The target is an Ohr family peroxiredoxin from Lactobacillales.

Target sequence: MHNPDRTFELNIAAPGKRVENATNPEQLFAAGFSACFNSALELIKQQKNISGASTVSAQVSLYSESETSFVLGVEIEGSIEGLSLEETQELLEAAHKVCPYSKATAGNIEVTLKAVSE

Starting minibinder sequence: QLLRATARVQQYGDYMVIYTRSRDKDGYESRWIIEIVREGDTTYAYIYPDDESRDNALVIVARQ

Predicted structure:
Amino acid sequence: MHNPDRTFELNIAAPGKRVENATNPEQLFAAGFSACFNSALELIKQQKNISGASTVSAQVSLYSESETSFVLGVEIEGSIEGLSLEETQELLEAAHKVCPYSKATAGNIEVTLKAVSE
Amino acid sequence: QLLRATARVQQYGDYMVIYTRSRDKDGYESRWIIEIVREGDTTYAYIYPDDESRDNALVIVARQ
Repeated sequence: MHNPDRTFELNIAAPGKRVENATNPEQLFAAGFSACFNSALELIKQQKNISGASTVSAQVSLYSESETSFVLGVEIEGSIEGLSLEETQELLEAAHKVCPYSKATAGNIEVTLKAVSE
Repeated sequence: QLLRATARVQQYGDYMVIYTRSRDKDGYESRWIIEIVREGDTTYAYIYPDDESRDNALVIVARQ
């Protein structure tokens, strides 16, 4: 159990607003999605006996449709040492079927998957 | 596009670090680090700006 003597306040800006020294819901969403997707990918790698180190990044874009309507887009990028881009793409697609954030957003948010090189 | 946020994950066993960044349409950036450490049944999340250290982090503790 931690009882820190110094802790930053986590200030969170409203969508489409700037607040100095604050995070925002889009950063928090990207962090959650990338962590969830990374865990799903590690599960797929384990099932396929793939040991190469991998990275996952989630890019979340916020768009305004009007003053009162906002929409998100998501791109997930991933790399896996020792695999081709085609092989990596297949594993990203498999992870996408397992990831709870992918399932939660299906049919509502466009999520694209892109294998990348390191 | 009002804002773009990126989070990149690196995992080393029971340790995960997530580098988060956002940039709005005017070029203003916000960067935060999240470290997640599992020790037995307890998970610690350390959240702090990238210009600080983990020692000053907001700490969240979860038990199973």

Every structure and binding effect described here is a computer prediction, not a measurement.

## Leucine at position 5

What does A5L, in the binder's first strand, do to the starting design, our first baseline? It is predicted to impair binding. Leucine keeps alanine's contacts with target E26 and Q27 and reaches V60, but binder S22 loses its hydrogen bonds to target N24 and Q27. The extra bulk may disturb the nearby fit, so alanine stays.

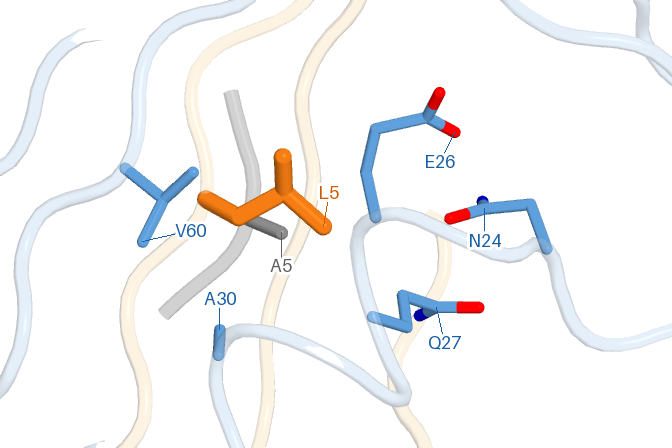
A5L near target E26, Q27 and V60, with the old side chain gray, the new one orange and target residues blue. These views use one predicted model apiece and draw its polar contacts as dashes; the text counts only contacts that most of the models share.

## Two hydrophobic side chains

How does the binder fare with Q1F at its N-terminus and A7L in strand 1? The modelled interface deteriorates, and both changes are dropped. Leucine adds contacts with target S34 and A58, while phenylalanine rests on target Y63 without glutamine's hydrogen bonds to S61 and Y63. Lost polar bonds or crowding could be responsible.

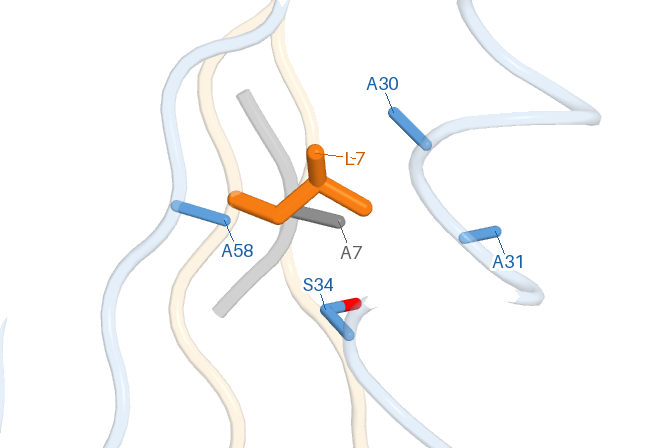
A7L among target A30, A31, S34 and A58.

## Positions 5 and 52

What if A5M in strand 1 accompanies E52F in a loop? This pair is predicted to impair binding and is set aside. Binder A5 lies against target E26 and Q27 in the baseline, and E52 against target F8, but the new design cannot be placed reliably. Crowding at position 5 would fit the leucine result, though neither change is isolated.

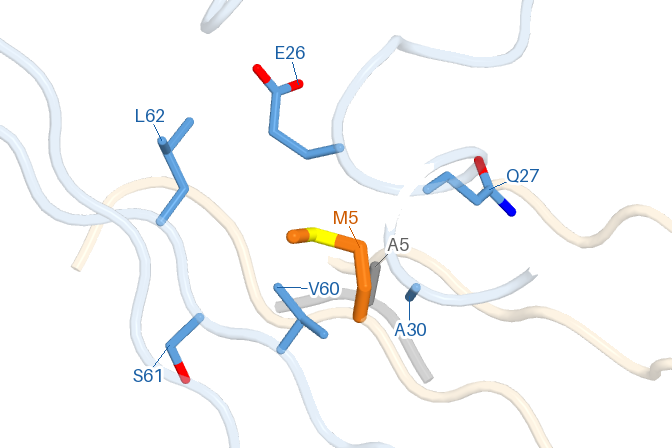
A5M with target E26, Q27 and V60.

## Tyrosine in the loop

What does E52Y do alone? The modelled interface improves, making this design the baseline. Glutamate touches target F8, whereas tyrosine finds no stable partner. Meanwhile, target R18 exchanges salt bridges with binder D24 and D26 for a hydrogen bond with binder Y28. These contacts do not clearly explain the gain.

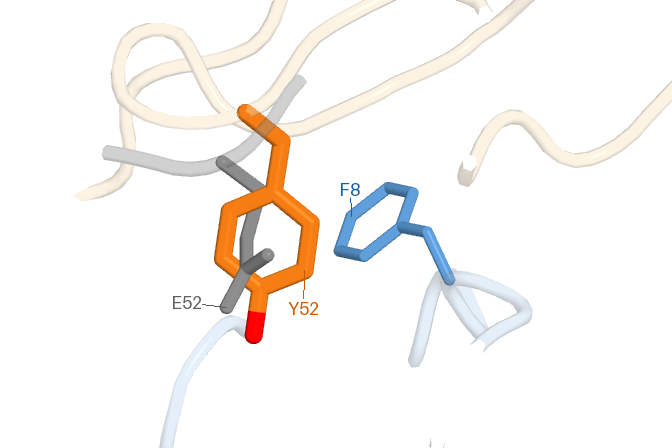
E52Y beside target F8.

## A ring at position 30

How does the third strand take S30F? The change is predicted to improve binding and is carried forward. Serine's side chain hydrogen-bonds to target A22 and Q27. Phenylalanine gives up those bonds, keeps the backbone bond to Q27, and settles against target L10, N21, A22 and T23. Burying this partly nonpolar patch probably outweighs the lost bonds.

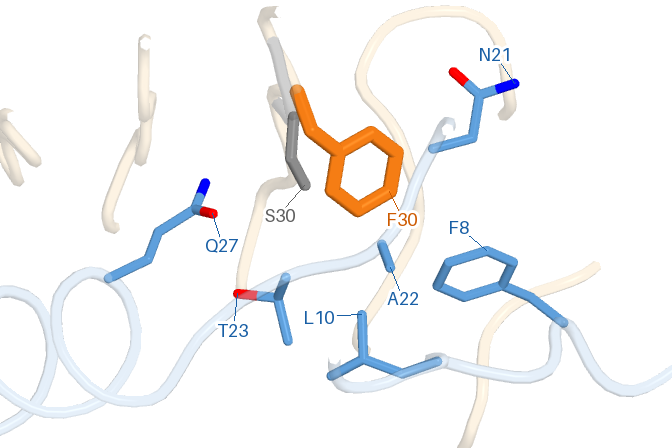
S30F with target L10, N21, A22, T23 and Q27.

## Positions 2, 30 and 63

What follows from combining L2F, F30A and R63P? The modelled interface deteriorates, so the baseline stands. In strand 1, binder F2 gains target P15 and G16 but loses S64. Binder A30 retains only the backbone bond to target Q27. Losing the ring is a plausible cause, although proline, without contacting the target, could also disrupt strand 5.

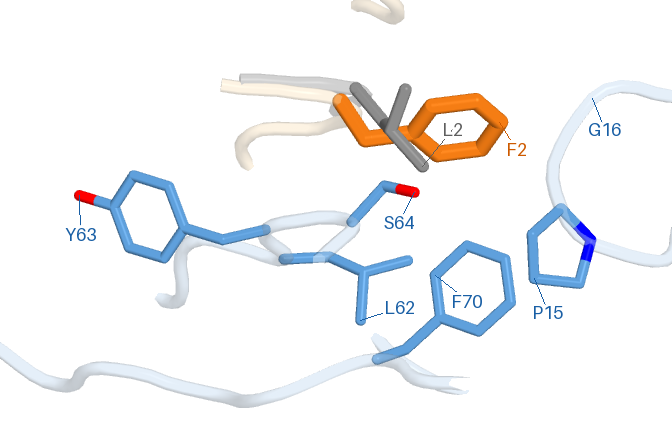
L2F near target P15, G16, L62 and F70.

## Positions 9, 30 and 47

And if the changes are V9I, F30S and I47V? Together they are predicted to impair binding severely, and none is kept. Binder I9 adds target A35 to valine's contacts with S34 and N38, while position 47 still only grazes target F8 and L10. Serine recovers its hydrogen bonds but gives up the ring's packing, making it the likeliest of the three suspects.

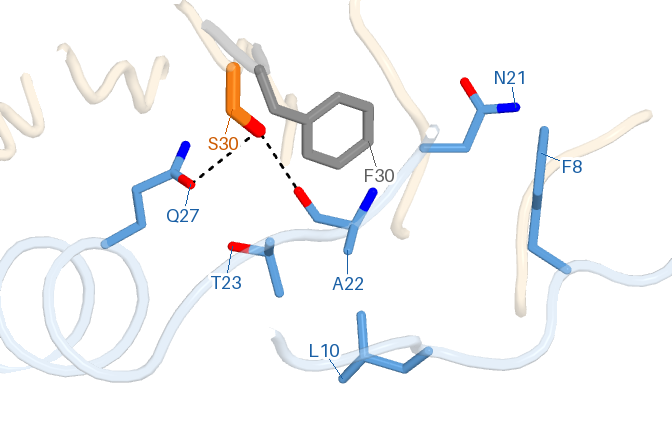
F30S with target L10, N21, A22, T23 and Q27.

## Positions 2, 3 and 31

What happens with L2E and L3Y in strand 1, plus R31Y in strand 3? The modelled interface deteriorates sharply, and the design is discarded. No dependable binding arrangement emerges. In the baseline, both leucines make backbone bonds to target L62, and binder L2 nestles against target L62, S64 and F70. A charge may be costly on that greasy patch, but either tyrosine could contribute.

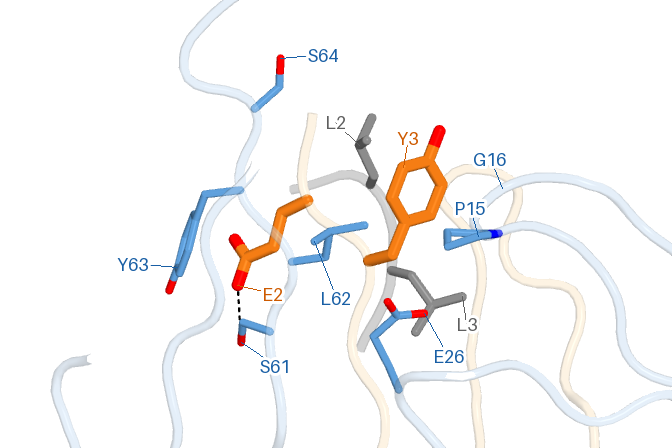
L2E and L3Y near target P15, E26, L62 and S64.

## Two amides

How do A5Q and S22N work together? They are predicted to impair binding greatly, leaving the baseline in place. Both original residues touch target Q27, and binder S22, in strand 2, hydrogen-bonds to it and to target N24. The new complex is too uncertain to interpret, though larger amides may not fit this close approach.

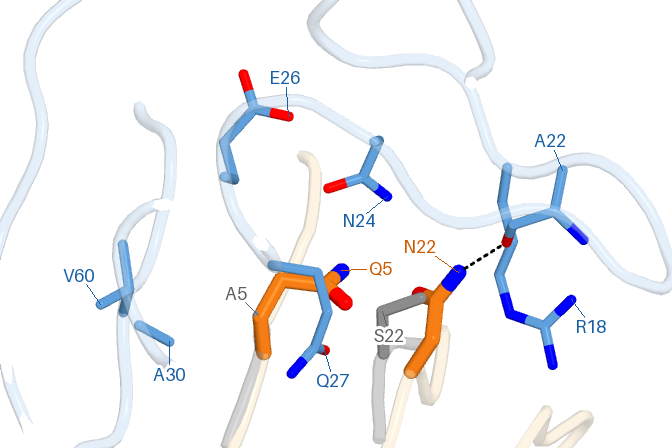
A5Q and S22N around target N24, E26 and Q27.

## The hydroxyl at position 28

What is the effect of Y28F, which removes a hydroxyl from strand 3? Predicted binding is essentially unchanged, and tyrosine stays. Phenylalanine loses the hydrogen bond to target R18 and the contact with E20, yet still lies against R18. The hydroxyl therefore seems dispensable.

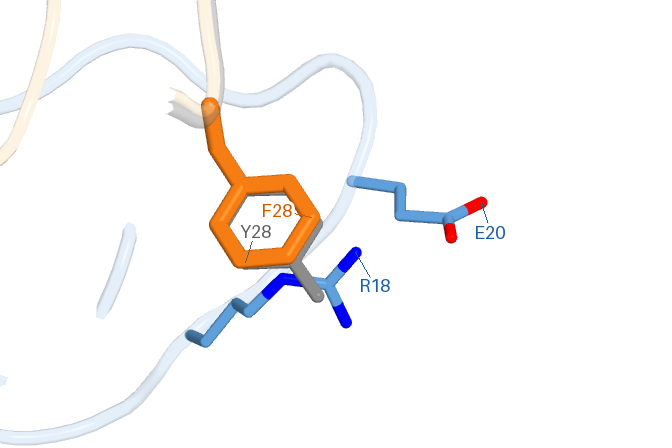
Y28F beside target R18 and E20.

## A longer amide at position 56

Does lengthening a loop side chain with N56Q matter? The modelled interface fares about the same, so the change is not adopted. Asparagine's backbone bonds to that of target F8, whereas glutamine only brushes target R6, T7 and F8. That bond apparently adds little here.

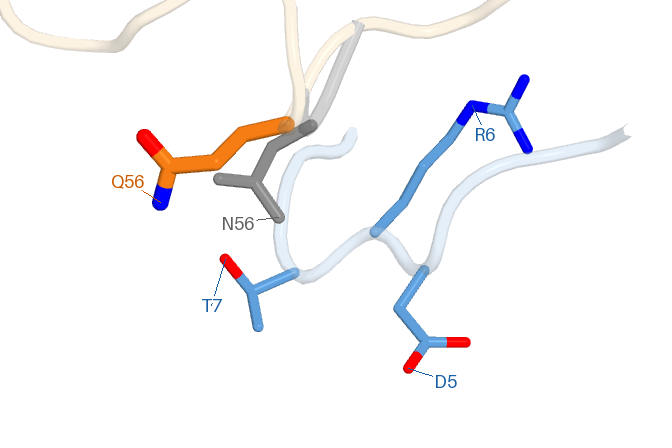
N56Q near target D5, R6 and T7.

## Positions 32 and 56

What if N56Q comes with W32L in strand 3? The modelled interface improves, and both enter the baseline. Tryptophan contacts target L10, T23, Q27 and L28, while leucine keeps only L10. Binder L58 also gains target L10, and Q56 holds the backbone bond to target F8. Since N56Q alone is neutral, W32L appears decisive, at least in this pairing. A smaller side chain may let its neighbours settle better.

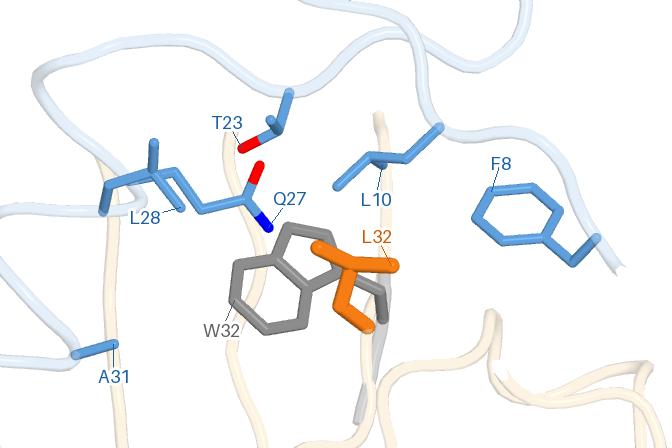
W32L with target L10, T23, Q27 and L28.

## Positions 28 and 50

How does this baseline respond to Y28F with D50E? Predicted binding holds level, and neither is retained. The ring stays on target R18 but loses tyrosine's hydrogen bonds to the backbone of target V19 and A22. Loop position 50 has no lasting target contact with either acid.

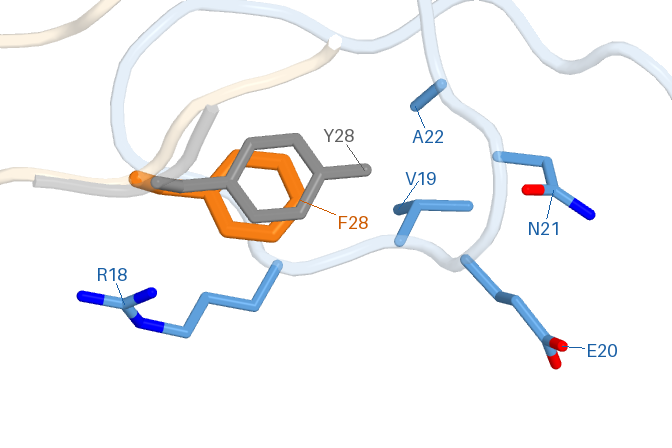
Y28F near target R18, V19 and A22.

## Methionine at position 58

What does L58M do in strand 5? It makes no appreciable difference to the modelled interface, so leucine remains. Leucine touches target F8 and L10, and methionine only L10. Either hydrophobic side chain seems adequate here.

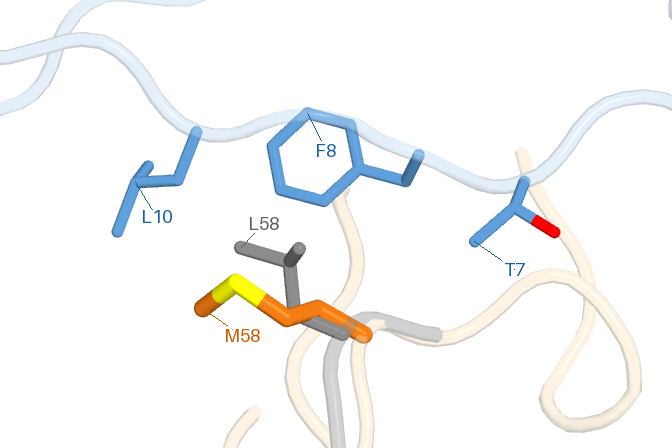
L58M with target T7, F8 and L10.

## Positions 19 and 28

What comes of pairing Y19E in strand 2 with Y28F? Binding is predicted to stay much the same, and the baseline is kept. Neither tyrosine nor glutamate at position 19 engages the target steadily, which may be why the charge is tolerated. Binder F28 again rests on target R18 without the hydroxyl's bonds.

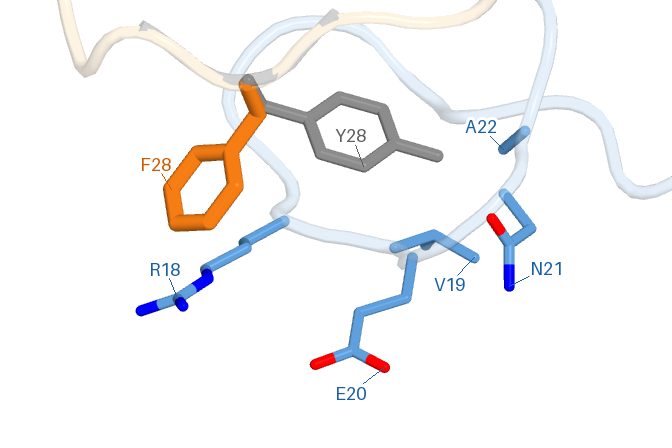
Y28F alongside target R18, V19, E20 and A22.

## Positions 28, 41 and 51

And Y28F with the loop changes D41N and D51G? This combination is predicted to improve binding and becomes the baseline. Binder F28 loses tyrosine's bonds to target V19 and A22 but now spans G16, K17 and R18, while binder D24 reaches target P15. Neither loop position contacts the target consistently, before or after. As Y28F is neutral elsewhere, reduced negative charge or altered loop shape may contribute, but no single change can be credited.

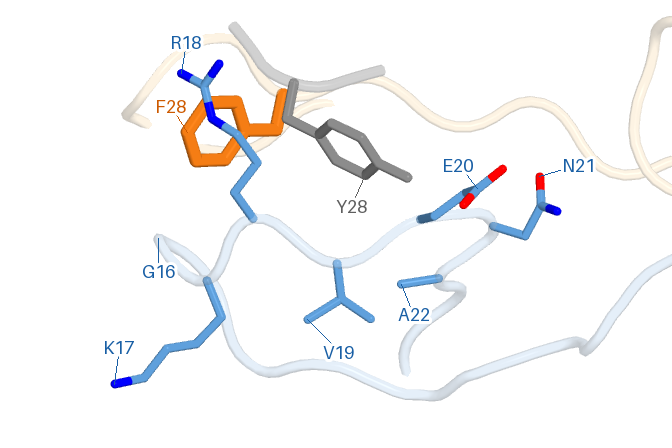
Y28F with target G16, K17, R18 and V19.

## Positions 10, 17 and 30

Where do Q10R, V17R and F30Q take the design? The modelled interface deteriorates markedly, and all three are dropped. Binder R10 gains target T55, while R17 finds no steady partner. Binder Q30 hydrogen-bonds to target V19, A22 and N24 but loses the ring's contacts with L10, N21 and T23. Polar bonds may be poor compensation, although the arginines could also unsettle the binder's sheet.

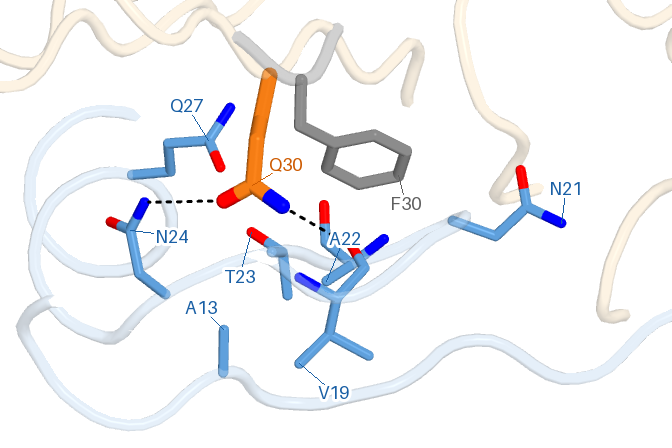
F30Q near target V19, A22, N24 and Q27.

## Positions 30, 52 and 56

What about F30Q with Y52F and Q56N instead? These changes are predicted to impair binding heavily and are not kept. Binder F52 touches target F8 as tyrosine does in this baseline, while N56 loses glutamine's hydrogen bond to target T7. Binder Q30 again trades packing for polar bonds. Its presence in both designs suggests that the missing ring matters, without isolating it.

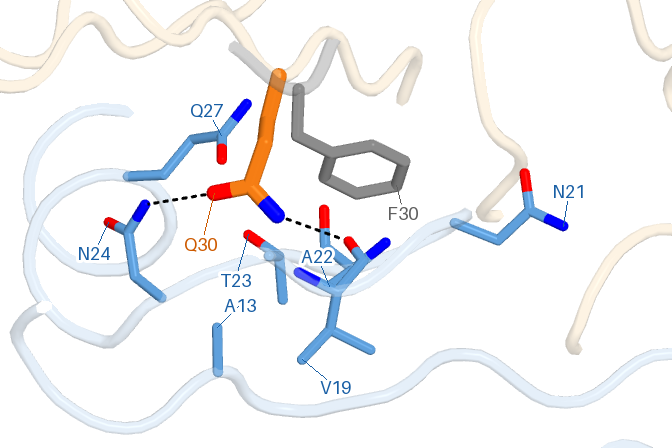
F30Q among target V19, N21, A22, T23 and N24.

## What the predictions favor

The best design carries Y28F, S30F, W32L, D41N, D51G, E52Y and N56Q. It is predicted to bind far better than the start, and its interface is modelled with confidence.

Final sequence: QLLRATARVQQYGDYMVIYTRSRDKDGFEFRLIIEIVREGNTTYAYIYPDGYSRDQALVIVARQ

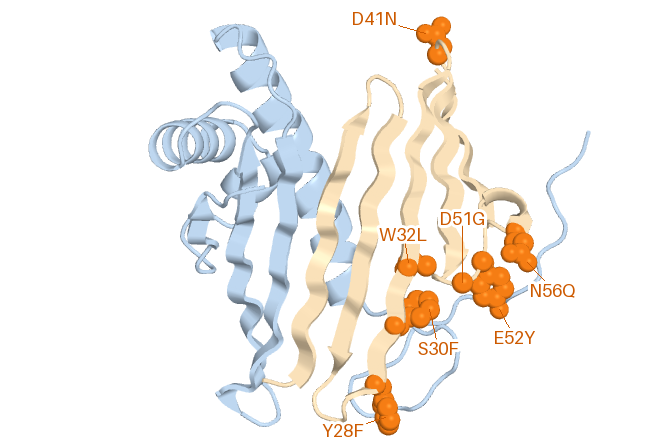
The final complex, with the target pale blue, the binder pale orange and side chains that differ from the start as orange spheres.

The predictions favor a binder whose first strand pairs with the target's backbone at V56, A58, V60 and L62. Along that strand, binder L2 covers target P15, L62 and F70, L3 meets target N24 and E26, and A5, A7 and V9 face the target's helix. In strand 2, the small polar T20 and S22 hydrogen-bond to target Q27.

The clearest side-chain preference is for phenylalanine at binder position 30, against target L10 and N21 to T23. Beside it, leucine is favored over tryptophan at 32, and either ring tried at 28 can lie on target R18. Binder Y48, P49, Y52 and L58 gather around target F8, offering it largely hydrophobic company.

The models argue against enlarging binder position 5 and against small or polar residues at 30. They also suggest caution with charge at 2 and bulk at 3, 7 or 22, though that evidence comes only from combined changes. Extra hydrogen bonds or contacts do not by themselves improve predicted binding: each side chain needs the size and chemistry to suit the surface it faces.